# Reading a nanobody interface one side chain at a time

Our starting design is a 120-residue nanobody against a DUF2807 domain-containing protein from Pedobacter sp. All structures and effects on binding here are computed estimates, untested by experiment.

Target sequence: MQSLNATGGSDVYTENTLKSDALYLTASGGSDLKLTLAVKDLSLTVSGGSDAELKGSGENMQATASGGSDIDAFDFAVSNAKVSVTGGSDANVNVSKALEASATGGSDISYKGNAVLKQTSSSKSGDIKRVK

Starting nanobody: EVQLVESGGGLVQPGGSLRLSCTTSTSGLPLYAMGWYRQAPGKQRELVASITTAGRIKYADSMKGRFTISRDNARNTVFLEMNNLTTEDTAVYYCNAIVQVIENLYNRYWGQGTQVTVSS

Predicted structure:
Amino acid sequence: MQSLNATGGSDVYTENTLKSDALYLTASGGSDLKLTLAVKDLSLTVSGGSDAELKGSGENMQATASGGSDIDAFDFAVSNAKVSVTGGSDANVNVSKALEASATGGSDISYKGNAVLKQTSSSKSGDIKRVK
Amino acid sequence: EVQLVESGGGLVQPGGSLRLSCTTSTSGLPLYAMGWYRQAPGKQRELVASITTAGRIKYADSMKGRFTISRDNARNTVFLEMNNLTTEDTAVYYCNAIVQVIENLYNRYWGQGTQVTVSS
Repeated sequence: MQSLNATGGSDVYTENTLKSDALYLTASGGSDLKLTLAVKDLSLTVSGGSDAELKGSGENMQATASGGSDIDAFDFAVSNAKVSVTGGSDANVNVSKALEASATGGSDISYKGNAVLKQTSSSKSGDIKRVK
Repeated sequence: EVQLVESGGGLVQPGGSLRLSCTTSTSGLPLYAMGWYRQAPGKQRELVASITTAGRIKYADSMKGRFTISRDNARNTVFLEMNNLTTEDTAVYYCNAIVQVIENLYNRYWGQGTQVTVSS
């Protein structure tokens, strides 16, 4: 198990594909993540204007974005995902089997892949859209 | 947790020199590299110079010959000697430190910046 908490406007990056069974990442305070991953389970939380760019593949992803934070993971293919975005945050995900999504507070989730929407919720100000 | 303390900025006339320093407060973290970036108003932050703990140095092409980076490994301190400064060197200069968290995973930390102003 690997975990990392990035704070204070720091930037976290991989030079090569990082392989792991489980990876727990938190970014806050304007910190940015630029990662190429081959993981089984990914837990990702971004907040406070932090952004994450993910590439590679995984089996399961749980992702939360808040406070104007963005997740760009169209190039990170996973089988199953649970994605929650709020506070003007956006997430772009690529999911092949199942997606559980929640978008509130002016937040958007865009997803591609063949996933079945297993459970969704959104407020009047949030969008969950399939894209190609 | 990495903290960076920068010093040495200020006002200088064209043709002058300044020496910037930056000390990294790391409690046992494996420091990989330190360096300097700068950002002028309305421009993107750009590399000035970097140096690895092994002593490998890189300069941006436009700074080569005028700026010198060096480090004191014992004190986790990096220096930037800037000579023959022009008004185009006016910017906020940011120290940074790169820590290797694990193989293939790096975290880059930024200082708060020190203002360098070149004006007659």

Residues are numbered sequentially along each chain, without an antibody numbering scheme. The nanobody's CDR3 loop lies alongside a target strand, with binder Asn104, Tyr106 and Arg108 making backbone hydrogen bonds to target Glu15, Tyr13 and Asp11, respectively. Binder Val101 rests on target Leu4, binder Leu105 on target Val12 and Leu18, and framework Trp110 hydrogen-bonds to target Asp11.

Each design makes one change to the template, the best nanobody so far, and is compared with it.

## 1. Asn104→Ile

Problem: Besides its backbone bond, binder Asn104 packs against and hydrogen-bonds to target Asn16. What does Asn104→Ile do?

Solution: The design is far inferior by the score, and the model cannot place it reliably. Isoleucine's side chain cannot hydrogen-bond, which probably suits this polar target loop poorly.

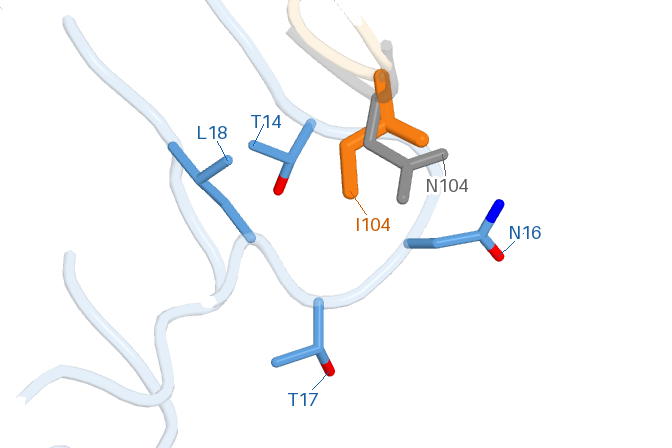
Asn104→Ile near target Asn16 and Thr17, with the old side chain gray, the new one orange and target residues blue. In every panel, a dashed line is a polar contact in that particular model; a bond that most other predictions lack is treated as absent in the text.

## 2. Leu105→Asn

Problem: Binder Leu105 sits against target Val12 and Leu18. How does Leu105→Asn fare?

Solution: By the score it is greatly inferior, with no dependable pose. Asparagine is close to leucine in size, but its amide likely gives up water without finding partners on these nonpolar side chains.

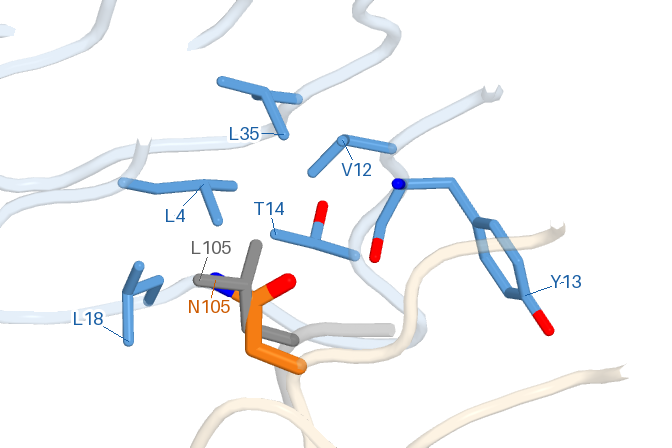
Leu105→Asn, laid onto the template's pose, near target Val12 and Leu18.

## 3. Leu105→Tyr

Problem: Leu105→Tyr offers target Val12 and Leu18 an aromatic ring in place of leucine. What follows?

Solution: The result is much inferior by the score, and its placement is uncertain. A long, flat ring may not fit the space that leucine fills.

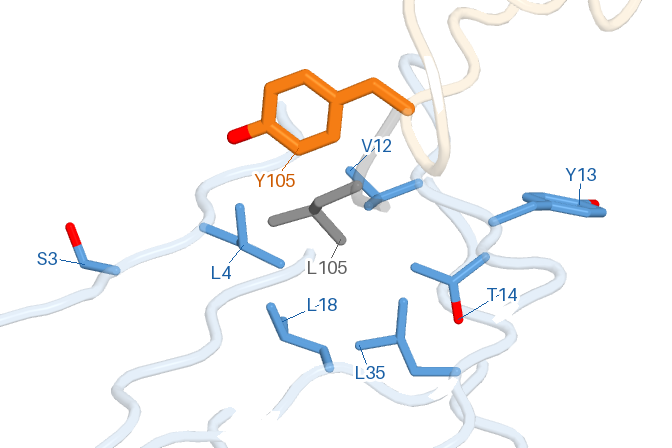
Leu105→Tyr with target Leu4, Val12, Leu18 and Leu35.

## 4. Ile102→His

Problem: Binder Ile102 only grazes target Gln2 and Leu18. What happens with Ile102→His?

Solution: The design is inferior by the score and lacks a reliable pose. Such light contacts explain little, though a polar ring may be a poorer neighbor for target Leu18.

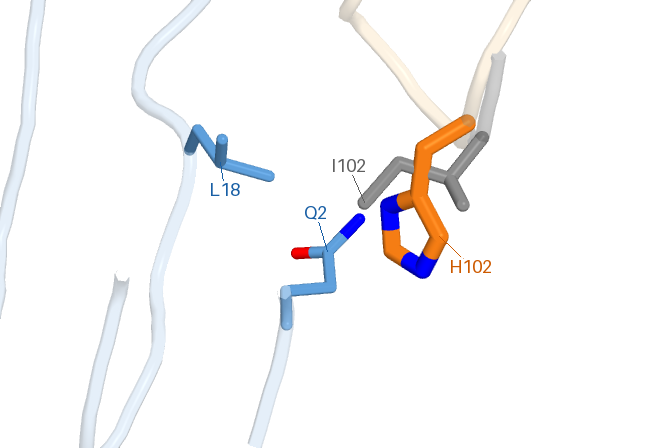
Ile102→His beside target Gln2 and Leu18.

## 5. Leu105→Glu

Problem: Leu105→Glu puts a negative charge where leucine meets target Val12 and Leu18. How does it compare?

Solution: It comes out far inferior by the score, with no trustworthy pose. Burying a carboxylate among hydrocarbon side chains is usually costly, and that is the likely trouble here.

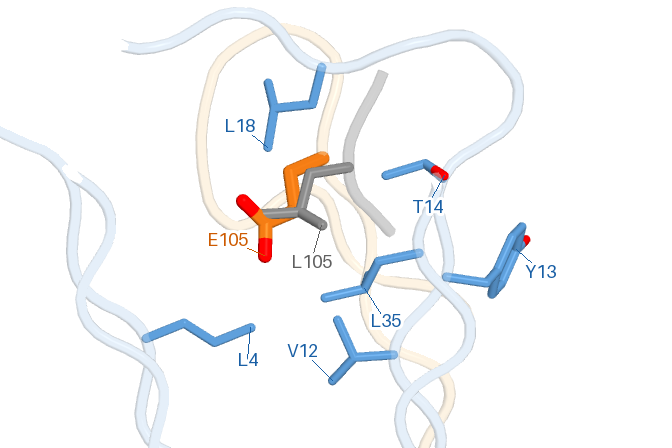
Leu105→Glu, superimposed on the template's pose, near target Val12 and Leu18.

## 6. Asn104→Ser

Problem: Asn104→Ser puts a smaller polar side chain at the binder's contact with target Asn16. What is the effect?

Solution: The score marks this design as inferior, though less so than the isoleucine version, and its pose is unresolved. Serine can hydrogen-bond but may lack the reach of asparagine's amide.

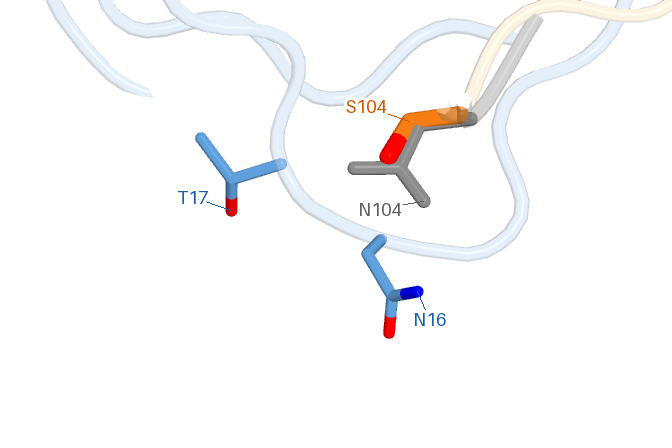
Asn104→Ser next to target Asn16 and Thr17.

## 7. Tyr106→Ile

Problem: Binder Tyr106 pairs its backbone with target Tyr13, packs against Tyr13 and Glu15, and hydrogen-bonds to Glu15. What about Tyr106→Ile?

Solution: This one is heavily inferior by the score and finds no convincing position. Short, branched isoleucine probably cannot span both target side chains, and it offers Glu15 no polar group.

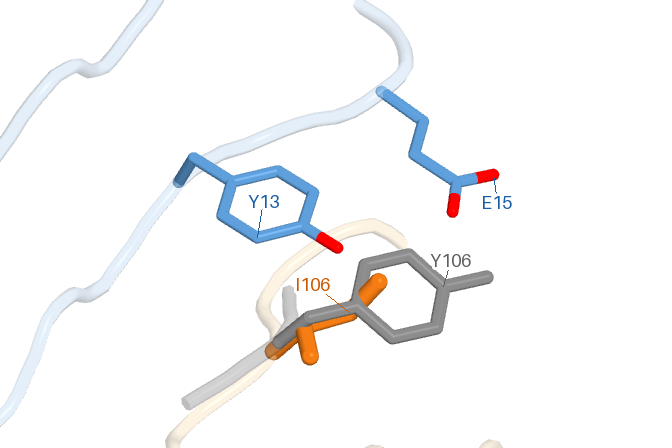
Tyr106→Ile facing target Tyr13 and Glu15.

## 8. Ile98→Val

Problem: Binder Ile98, early in CDR3, just brushes target Tyr13. What does removing one carbon with Ile98→Val do?

Solution: The design is superior by the score and becomes the template. Valine still only brushes target Tyr13, but binder Ile102 now packs against target Leu18. The smaller side chain may let the loop settle differently.

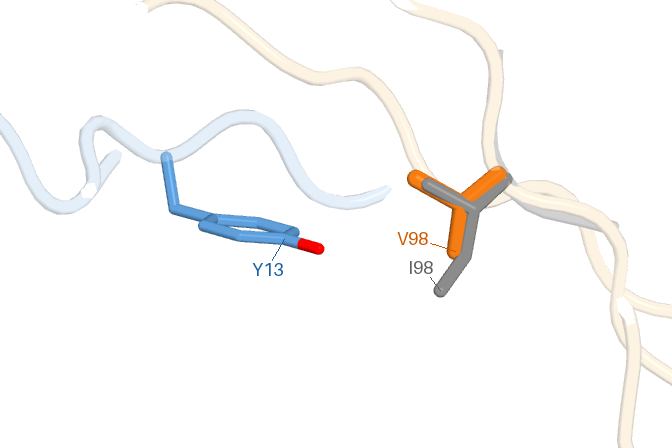
Ile98→Val near target Tyr13.

## 9. Tyr106→Arg

Problem: In this template, binder Tyr106 bonds to target Tyr13 through the backbone and lies against Tyr13 and Glu15. How does Tyr106→Arg perform?

Solution: The two are about level by the score, so the template stays. Arginine keeps those contacts and adds a salt bridge to target Glu15, while binder Asn104 regains a backbone bond to Glu15 that the template lacks. Its long chain and flat tip plausibly stand in for the ring, but exposed salt bridges often add little.

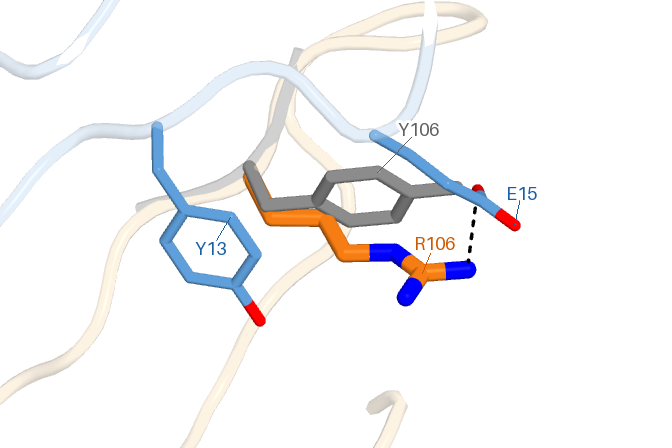
Tyr106→Arg alongside target Tyr13 and Glu15.

## 10. Tyr106→Ile

Problem: With Val98 in place, Tyr106→Ile again replaces the ring lying on target Tyr13 and Glu15. What happens in this setting?

Solution: It is again far inferior by the score, without a settled pose. The repeat suggests that isoleucine itself suits this position poorly.

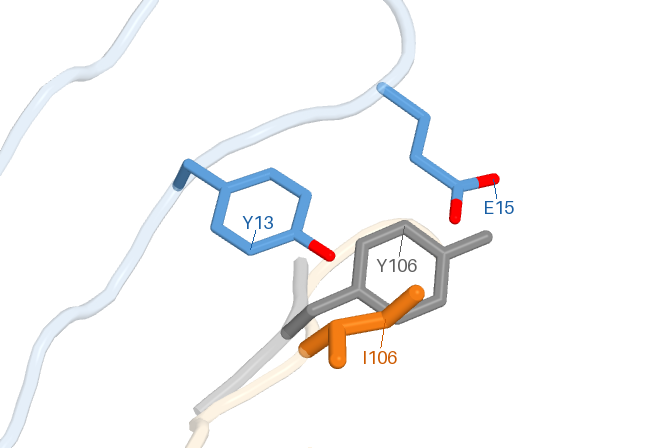
Tyr106→Ile in the Val98 template, with target Tyr13 and Glu15.

## 11. Leu105→Ile

Problem: Leu105→Ile swaps the side chain touching target Val12 and Leu18 for its isomer. How does that fare?

Solution: The design is sharply inferior by the score and cannot be placed with confidence. Isoleucine is similarly hydrophobic but branches nearer the backbone, so this site appears to select for shape too.

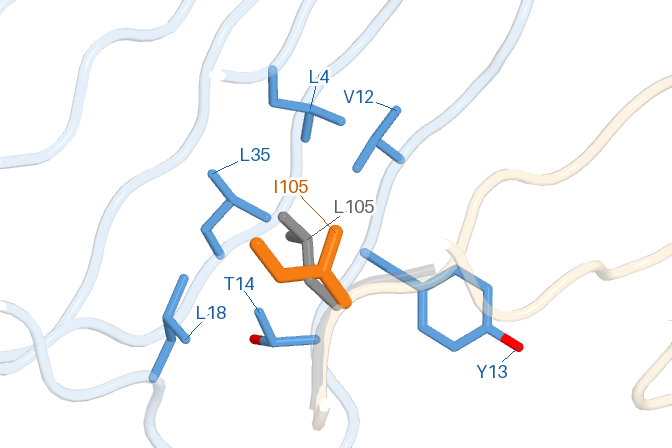
Leu105→Ile among target Leu4, Val12, Leu18 and Leu35.

## 12. Arg108→His

Problem: Binder Arg108's steady contact here is a backbone hydrogen bond with target Asp11. What does Arg108→His do?

Solution: By the score it is far inferior, and no reliable pose emerges. Histidine could make the same backbone bond, so that contact offers no explanation. Losing a positive charge near the acidic Asp11 may contribute.

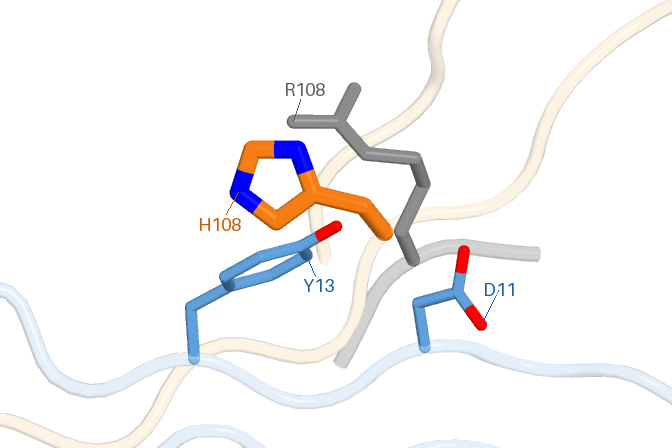
Arg108→His near target Asp11 and Tyr13.

## 13. Asn107→Ile

Problem: Binder Asn107 hydrogen-bonds to target Ser10 and rests on Val12. What comes of Asn107→Ile?

Solution: This design is superior by the score, and the change is carried forward. Ile107 packs against target Leu4 and Val12, although the Ser10 bond disappears and binder Val101 loses its contact with Leu4. Extending the nonpolar surface beside binder Leu105 seems to outweigh both losses.

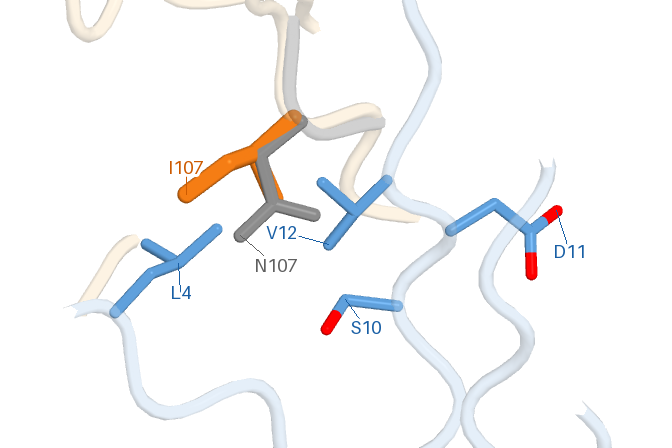
Asn107→Ile with target Leu4, Ser10 and Val12.

## 14. Glu103→Pro

Problem: Binder Glu103 makes only glancing contact with target Leu18. What does the more rigid Glu103→Pro bring?

Solution: The design is roughly even by the score and is not adopted. Proline touches the target just as lightly, suggesting that the loop tolerates it and has little need of this charge.

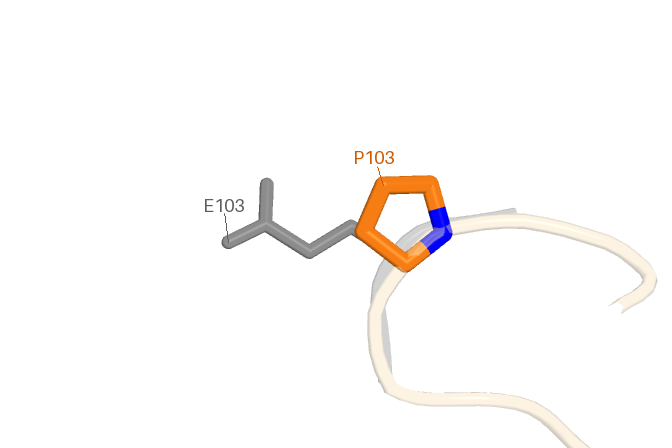
Glu103→Pro, with no target residue close enough to draw.

## 15. Tyr106→Gln

Problem: Binder Tyr106 still covers target Tyr13 and Glu15 and pairs with Tyr13's backbone. How does Tyr106→Gln compare?

Solution: It is inferior by the score. Glutamine preserves those contacts, and binder Asn104 gains a hydrogen bond to the backbone of target Thr17, so the contacts alone do not explain the drop. Glutamine may reach farther than isoleucine while covering less surface than tyrosine or arginine.

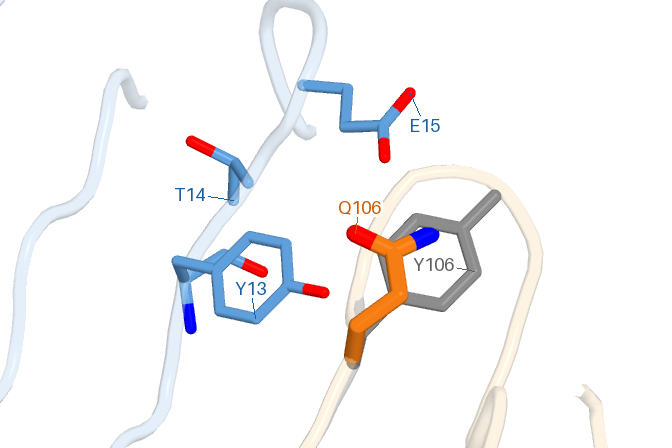
Tyr106→Gln beside target Tyr13, Thr14 and Glu15.

## 16. Arg108→His

Problem: Binder Arg108 now leans on target Tyr13 as well as bonding to Asp11's backbone. What does Arg108→His do in this template?

Solution: Once more the design is far inferior by the score, its pose uncertain. Histidine is shorter and mostly uncharged, so it probably cannot match arginine's reach or charge.

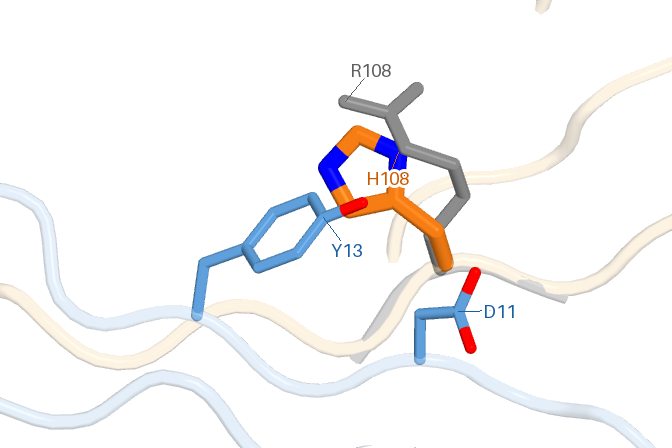
Arg108→His in the Ile107 template, with target Asp11 and Tyr13.

## 17. Val99→Phe

Problem: Binder Val99, in CDR3, has no lasting contact with the target. What does the larger ring of Val99→Phe do?

Solution: The design is superior by the score and becomes the template. Phe99 has no lasting target contact either, but binder Val101 returns to target Leu4, and binder Asn104 gains hydrogen bonds to the backbones of target Glu15 and Thr17. The effect is presumably indirect, perhaps through support of the loop's shape.

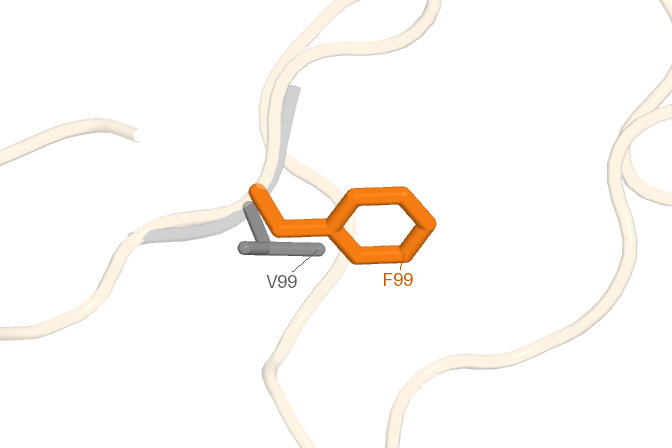
Val99→Phe, with no target residue near enough to show.

## The resulting nanobody

The best design carries Ile98→Val + Val99→Phe + Asn107→Ile. It is far superior to the start by the score, though its predicted interface is only moderately confident.

Final sequence: EVQLVESGGGLVQPGGSLRLSCTTSTSGLPLYAMGWYRQAPGKQRELVASITTAGRIKYADSMKGRFTISRDNARNTVFLEMNNLTTEDTAVYYCNAVFQVIENLYIRYWGQGTQVTVSS

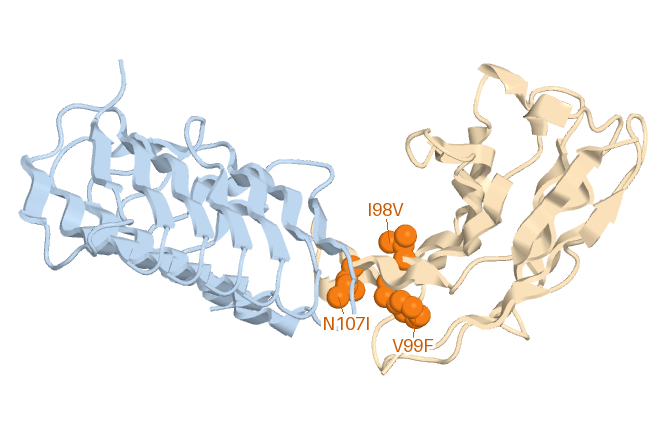
The final complex, with the target pale blue, the binder pale orange and side chains that differ from the start as orange spheres.

## What this target wants from a binder

The predictions favor a CDR3 whose positions 104, 106 and 108 pair with the backbone of target Glu15, Tyr13 and Asp11. Toward target Leu4, Val12 and Leu18, they favor nonpolar side chains: binder Val101, Ile102, Leu105 and Ile107. Position 105 looks especially strict, since asparagine, glutamate, tyrosine and even isoleucine all do much worse than leucine.

Along the rest of the strand, the models prefer binder Asn104 against target Asn16, tyrosine or arginine at 106 across target Tyr13 and Glu15, and binder Arg108 beside target Asp11 and Tyr13. They argue against isoleucine or serine at 104, isoleucine or glutamine at 106, and histidine at 102 or 108.

Finally, the predictions favor binder Val98 and Phe99, probably for how they position the loop. A side chain can improve predicted binding with little or no target contact of its own.